The target is a nucleic acid-binding protein from Streptomyces.

Target sequence: MATTYDFPSDLLAGQEELHQVRAELSALLKRLPWSVEPLDGFSDENGWRKVERPASPGWSADEQAEVEKLRRRERELAVFVSTHRYWSEITGPDQVTARSELKRAHEDPARKTPPGNT

Starting minibinder sequence: QSLIEQLIDFIRRAIKSNELVDTGEFYDPKGSFDIDLVKSDGVIFQLVVRMRNGDGDVEIIDIDFQADEKTREEQFERLVRRLERIVERFFRR

Here is the predicted structure of the unmutated complex.
């Protein structure tokens, strides 16, 4: 079904900020050690494939707080988007499709909202 | 209990809860999950799983699905199979 949804501007802005927060959190996690707590290195073949990890110094309290702040903001935005009253205007089975299209709305060159940077 | 079993158990409980958002965090020597399950209308669910391995790779699974009362078991089983493939692939590296 080729359907164009006219998303409210606040919903679009919320989704765009959600994309930004998720990107920031992922980038932060990529820079942090693999474990929150300090741990020795190990080698493990249980379950998936053989896995080797270097020793981890863990995360500092400031690093943990930074991750927690971004995670909290992510959850706030996810709730805002998922519970937006706009979804009550989408009836029947189309709602899943509409929610999926919202996630891709930033790729639409015809979008009328001001560019939300990043 | 394995990481995937913890994820599955979390989703099973969260689908039945009355909370708008259920969150979970699970740690394992091979990596970790951060999980949100957000509910809308009681039948539309948004599952977000952030996976991190020990190499510093991070990947997000973001799935919307419908699981009304009569289709819930079938949709849950399909979700589990999909998650098993994605998780296995990600941690295989």
């Amino acid at each position: 079904m080729a359907t164009t949804y006219d998303f409210p501007s606040d919903l679009l802005a919320g989704q765009e900020e959600l994309h930004q927060v998720r990107a920031e959190l992922s980038a932060l996690l990529k820079r942090l050690p693999w474990s929150v707590e300090p741990l020795d290195g190990f080698s493990d073949e249980n379950g998936w494939r053989k896995v080797e990890r270097p020793a981890s110094p863990g995360w500092s309290a400031d690093e943990q707080a930074e991750v927690e702040k971004l995670r909290r903001r992510e959850r706030e935005l996810a709730v805002f988007v998922s519970t937006h009253r706009y979804w009550s205007e989408i009836t029947g089975p189309d709602q899943v499709t509409a929610r999926s299209e919202l996630k891709r709305a930033h790729e639409d060159p015809a979008r009328k909202t001001p560019p939300g940077n990043t | 209990q394995s990481l995937i079993e913890q994820l599955i158990d979390f989703i099973r409980r969260a689908i039945k809860s009355n909370e708008l958002v259920d969150t979970g965090e699970f740690y394992d020597p091979k990596g970790s999950f951060d999980i949100d399950l957000v509910k809308s209308d009681g039948v539309i669910f948004q599952l977000v799983v952030r996976m991190r391995n020990g190499d510093g790779d991070v990947e997000i699974i973001d799935i919307d699905f419908q699981a009304d009362e009569k289709t819930r078991e079938e949709q849950f089983e399909r979700l589990v199979r999909r998650l098993e493939r994605i998780v296995e692939r990600f941690f295989r590296r």

All structures and binding effects described here are inferred by computation, not measured.

## Candidate 1: V48T and E88R

The binder's Val48, on strand 3, rests against target Arg22, while its Glu88, on helix 2, has no lasting contact with the target. The V48T/E88R form is predicted to perform better than the starting design and becomes the baseline, the design on which further changes are made.

Thr48 hydrogen-bonds to target Arg22, and Arg88 stays out of the interface. Elsewhere, binder Ile44, Asp55 and Asp64 gain contacts with target Gln95, Arg53 and Arg99, respectively. Threonine keeps valine's branched shape while offering arginine a hydroxyl, a plausible source of the gain, although neither change is tested alone.

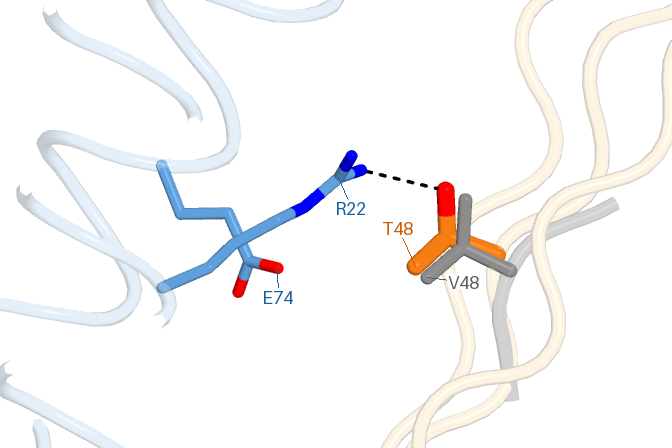
V48T beside target Arg22 and Glu74, with the old side chain in gray, the new one in orange and target residues in blue. Dashes in these pictures mark polar contacts in a single prediction; the discussion ignores those that don't recur across predictions.

## Candidate 2: Q46L

Binder Gln46, on strand 3, only grazes target Ala78, Ser82 and Lys103. Q46L versus the baseline: equivalent in predicted binding, so the change is not kept.

Leu46 settles against target Ser82, but binder Val38 loses its contact with that same residue. Other contacts also come and go, and the gains and losses may simply cancel.

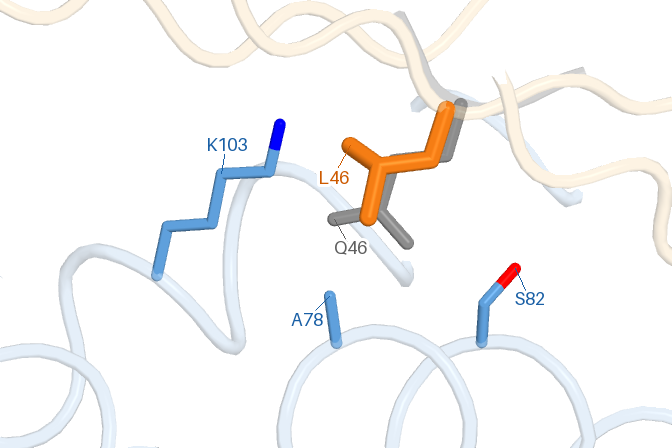
Q46L with target Ala78, Ser82 and Lys103.

## Candidate 3: D36G

Binder Asp36, on strand 2, forms a salt bridge with target Arg71 while lying near the like charge of target Glu74. The binder with D36G is a far weaker predicted hit than the baseline, which stands.

No reliable bound arrangement emerges. Glycine removes the charge repulsion, but it also removes the whole side chain and favors strands poorly. Lost surface contact or a loosened strand could account for the result.

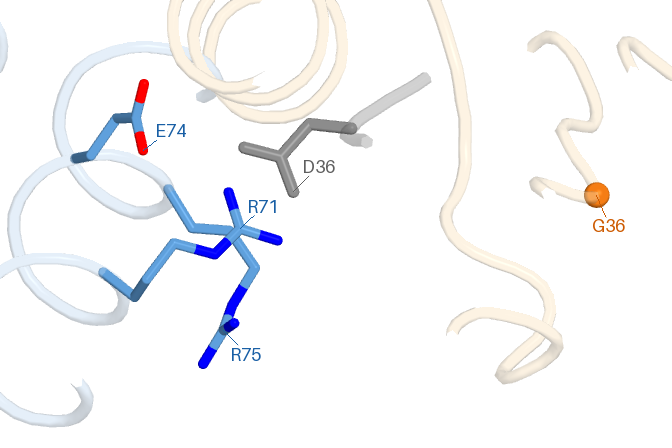
D36G laid onto the baseline pose, near target Arg71, Glu74 and Arg75.

## Candidate 4: V58L

Binder Val58, on strand 4, sits against Ser26 and Lys30 of a target helix. With V58L, the binder is expected to bind much less strongly, and valine stays.

The complex cannot be modelled with confidence. Leucine is longer than valine and lacks the branch next to the backbone that suits a strand, so it may fit poorly where the sheet meets this helix.

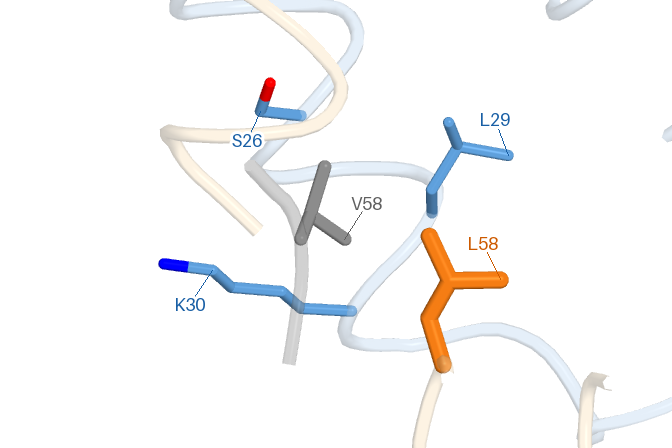
V58L superimposed on the baseline pose, with target Ser26, Leu29 and Lys30.

## Candidate 5: L20W

Leu20, in a binder loop, brushes target Val79 and Thr83. Predicted affinity after L20W is essentially unchanged, and the baseline is retained.

Trp20 lies against target Thr83, and binder Pro29 gains a backbone hydrogen bond to target Arg53. Meanwhile, binder Val21 and Asp55 lose their contacts with target Val79 and Arg53. The large ring seems to be accommodated without net benefit.

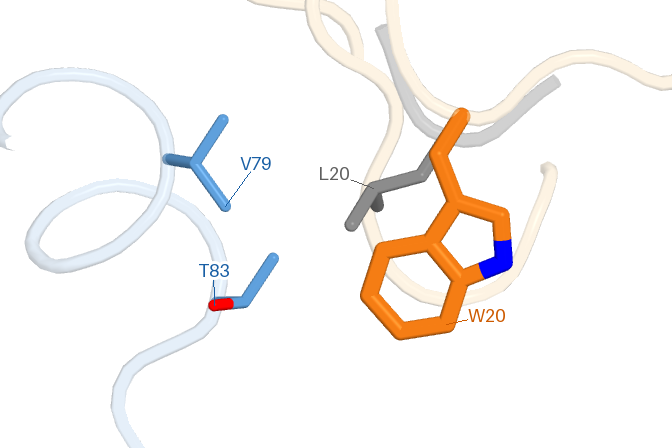
L20W next to target Val79 and Thr83.

## Candidate 6: Q66Y

Binder Gln66, on strand 4, scarcely reaches target Gly92 and Val96. Against the target, the Q66Y form is predicted to perform better than the baseline, and it is carried forward.

Tyr66 lies against target Gly92 and Pro93. Glycine's exposed backbone and proline's ring are both good partners for a flat aromatic face, which probably explains the gain. The rest of the interface adjusts too: binder Lys30 and Asp62 gain backbone hydrogen bonds to target Arg53 and Lys103, while binder Val21, Ile35 and Asp55 lose contacts.

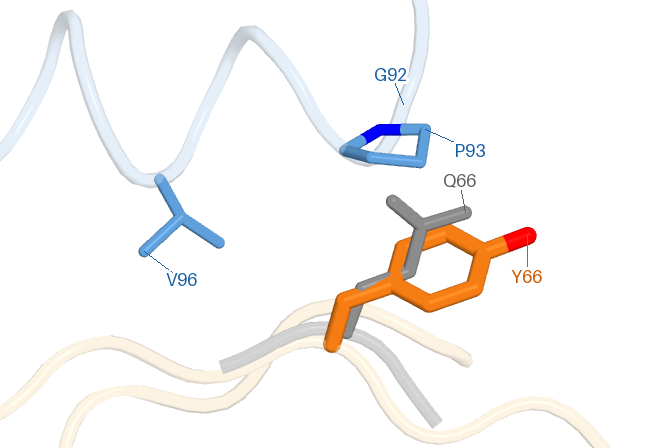
Q66Y with target Gly92, Pro93 and Val96.

## Candidate 7: P29E, I44V and F91Y

The binder's loop residue Pro29 touches target Phe42, and its Ile44, on strand 3, leans on target Gln95 and Arg99. Its Phe91, on helix 2, makes no persistent target contact. These changes versus the baseline: far weaker predicted binding, and none is kept.

The binder's placement becomes uncertain. Glutamate may loosen a loop that proline holds against an aromatic ring, and valine may fall short of the surface that isoleucine reaches. The separate effects cannot be told apart.

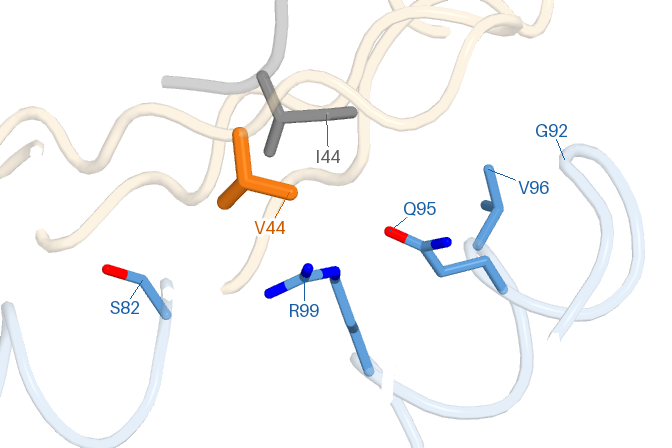
I44V among target Ser82, Gln95, Val96 and Arg99.

## Candidate 8: K30E and F91Y

Lys30, in a binder loop, makes a backbone hydrogen bond to target Arg53, while binder Phe91 has no steady partner on the target. The binder with K30E and F91Y is computed to be a much weaker hit than the baseline and is set aside.

No dependable complex results. A backbone bond does not itself require lysine, so the charge reversal may matter more, perhaps through repulsion from nearby target Asp44. An effect of F91Y on the binder's own fold cannot be excluded.

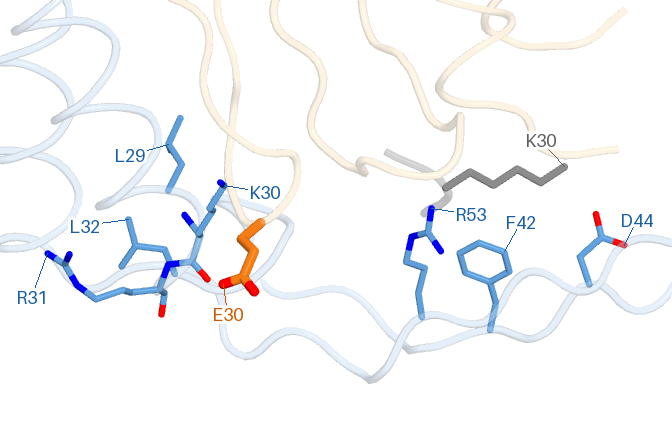
K30E laid onto the baseline pose, with target residues including Phe42, Asp44 and Arg53.

## Candidate 9: K30E, V38I and G54N

Binder Lys30 has its backbone bond to target Arg53, which the binder's loop residue Gly54 only skims. Binder Val38, on strand 2, meets target Val79 and Ser82. With K30E, V38I and G54N, the binder is expected to bind far less strongly, so the baseline holds.

Again, the bound position is unresolved. The recurrence of K30E adds to the suspicion against it, but extra bulk at position 38 or the loss of a flexible loop glycine could also be responsible.

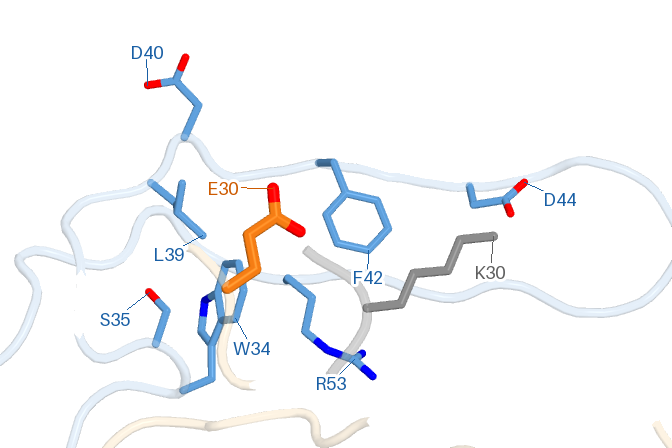
K30E overlaid on the baseline pose, with target residues including Asp40, Phe42, Asp44 and Arg53.

## Candidate 10: D34L

Binder Asp34, on strand 2, lies against target Arg71. Predicted affinity after D34L is sharply reduced, and aspartate remains.

There is no trustworthy model of the new contacts. Leucine resembles aspartate in shape but has no charge, which suggests that the negative charge beside target Arg71 matters even when no steady salt bridge is present.

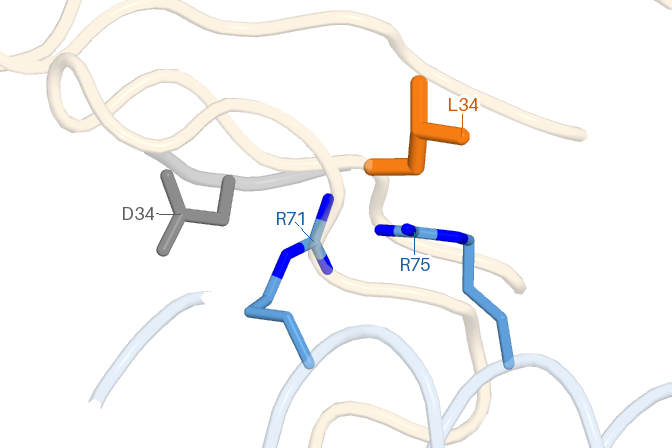
D34L placed on the baseline pose, beside target Arg71 and Arg75.

## Candidate 11: R50Q

Binder Arg50, on strand 3, rests on target Leu25 and Leu29 and forms a salt bridge with target Glu74, despite the target's nearby Arg22 and Arg71. The R50Q form is predicted to perform far worse than the baseline and is dropped.

No convincing binding mode appears. Arginine seems to serve twice here, covering the leucines with its long stem and pairing with the glutamate through its tip. The shorter, neutral glutamine probably gives up more than it gains by easing repulsion.

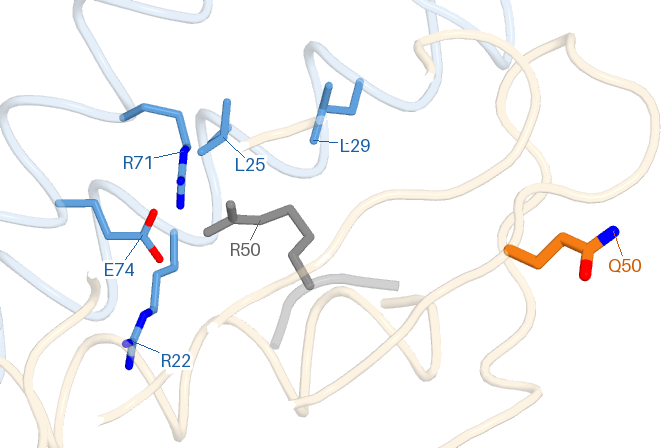
R50Q laid onto the baseline pose, amid target Arg22, Leu25, Leu29, Arg71 and Glu74.

## Candidate 12: R52M

Binder Arg52, on strand 3, hydrogen-bonds to the backbone of target Leu29, Leu32 and Pro33 and lies against target Trp34. R52M versus the baseline: much weaker in the prediction, so the baseline is unchanged.

The binder cannot be placed reliably. Methionine is long and flexible but cannot donate hydrogen bonds to backbone carbonyls, and in this sequence context nothing appears to make up for their loss.

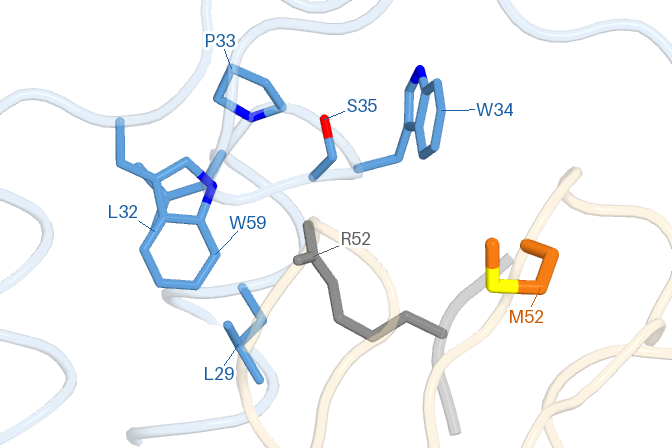
R52M superimposed on the baseline pose, near target Leu29, Leu32, Pro33 and Trp34.

## Candidate 13: D34L, D36H and F91Y

Binder Asp34 touches target Arg71, binder Asp36 sits near the like charge of target Glu74, and binder Phe91 has no stable target contact. The binder with D34L, D36H and F91Y is a far weaker predicted hit than the baseline and is not retained.

Its bound geometry is uncertain. D34L is heavily penalized on its own and could suffice to explain the outcome, so little can be concluded about the other two changes.

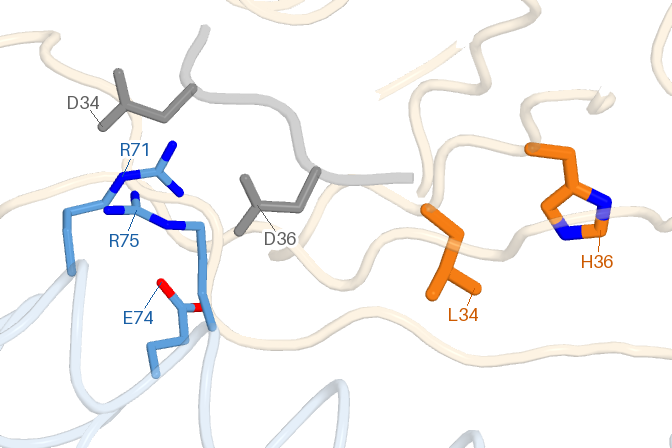
D36H and D34L overlaid on the baseline pose, with target Arg71, Glu74 and Arg75.

## Candidate 14: S40A

Binder Ser40, on strand 2, hydrogen-bonds to the backbone of target Ser82. If the binder carries S40A, it is expected to bind much less strongly, and serine is kept.

The calculation settles on no clear complex. Alanine differs from serine only in lacking the hydroxyl, so the lost hydrogen bond is the simplest explanation.

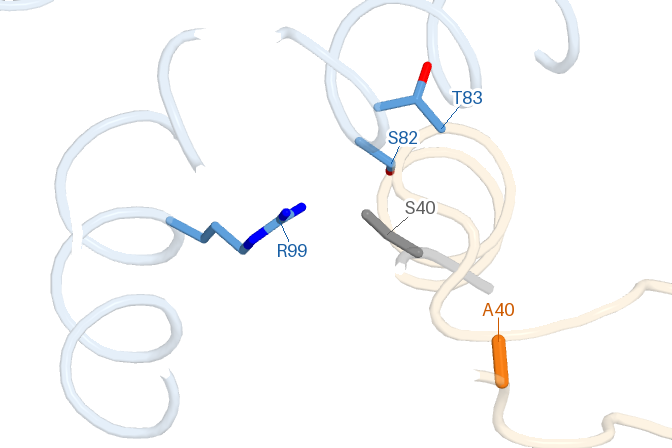
S40A placed on the baseline pose, with target Ser82, Thr83 and Arg99.

## Candidate 15: D62E

Binder Asp62, on strand 4, forms salt bridges with target Arg22 and Lys103. It also nestles against that lysine and shares a backbone hydrogen bond with it. Computed affinity after D62E is greatly reduced, and the change is discarded.

Glu62 keeps the bridge to target Arg22 but lets go of Lys103, and binder Asp64 no longer rests on target Arg99. Contacts gained by binder Leu20, Val21 and Ile35 do not compensate. Since the charge is conserved, the extra methylene probably spoils the spacing needed to engage both basic residues.

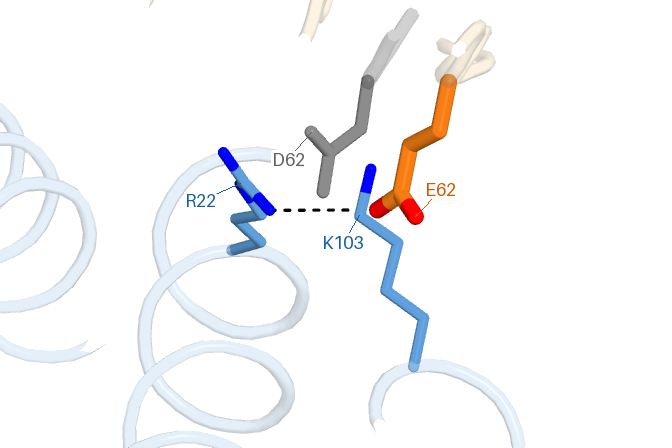
D62E with target Arg22 and Lys103.

## Candidate 16: D36H, Q46N and R52M

Binder Asp36 lies near target Glu74, and binder Gln46 lightly touches target Arg22, Ala78 and Ser82. Binder Arg52 bonds to the target backbone at Leu29, Leu32 and Pro33 and rests on target Trp34. The D36H/Q46N/R52M form is predicted to perform better than the baseline, and all three changes are kept.

His36 fits against target Glu74, Arg75 and Ala78, Asn46 just reaches target Ser82 and Lys103, and Met52 lies on target Leu29. Target Arg53 gives up its bond to binder Lys30, gaining a backbone hydrogen bond with binder Asn53 and a salt bridge with binder Asp55.

Histidine plausibly replaces a charge clash with useful packing, which glycine could not supply. Yet R52M alone is strongly disfavored, and neither D36H nor Q46N is tested singly. The gain belongs to the combination, and the contacts do not fully explain why methionine is now tolerated.

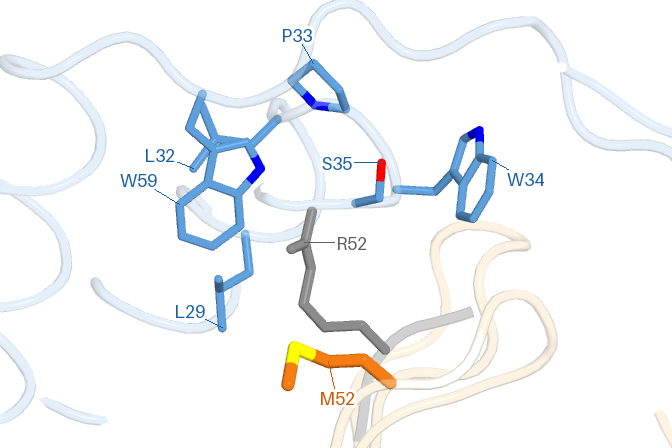
R52M with target Leu29, Leu32, Pro33 and Trp34.

## What the target wants

Candidate 16 is the best design overall. It carries D36H, Q46N, V48T, R52M, Q66Y and E88R, has a confidently modelled interface, and is predicted to bind far better than the starting design.

Final sequence: QSLIEQLIDFIRRAIKSNELVDTGEFYDPKGSFDIHLVKSDGVIFNLTVRMMNGDGDVEIIDIDFYADEKTREEQFERLVRRLERIVRRFFRR

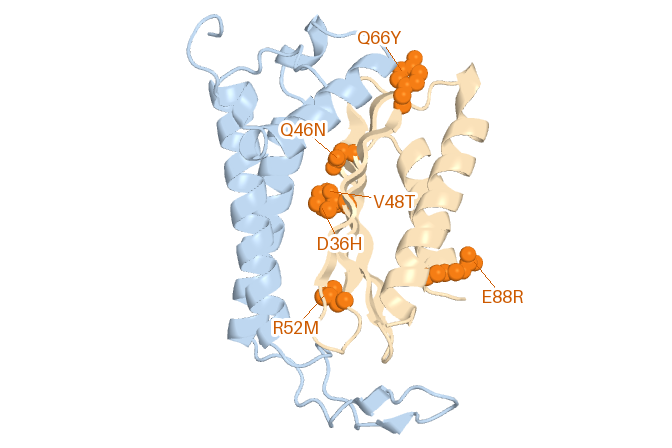
The final complex, with the target in pale blue, the binder in pale orange and side chains that differ from the start as orange spheres.

The predictions favor a binder sheet that meets this largely basic surface with well-placed charges and hydrogen bonds. Binder Asp34 pairs with target Arg71, binder Asp62 spans target Arg22 and Lys103, and binder Asp64 also engages that lysine. Binder Arg50 answers the target's acidic Glu74. Small hydroxyl side chains suit binder positions 40 and 48, facing the target's Ser82 backbone and Arg22.

For packing, they favor a compact valine at binder position 58 and an aromatic ring at 66, over target Gly92 and Pro93. Binder His36, Asn46 and Met52 are favored as a set. Binder Pro29, Lys30, Val38 and Ile44 seem worth preserving, though the evidence comes only from combined changes, while the more hydrophobic Trp20 and Leu46 bring no clear benefit.

The predictions disfavor removing the charge at binder position 34 or 50, deleting the side chain at 36 or the hydroxyl at 40, and introducing Met52 alone. They also disfavor lengthening Val58 or Asp62, where even one added carbon carries a large predicted cost.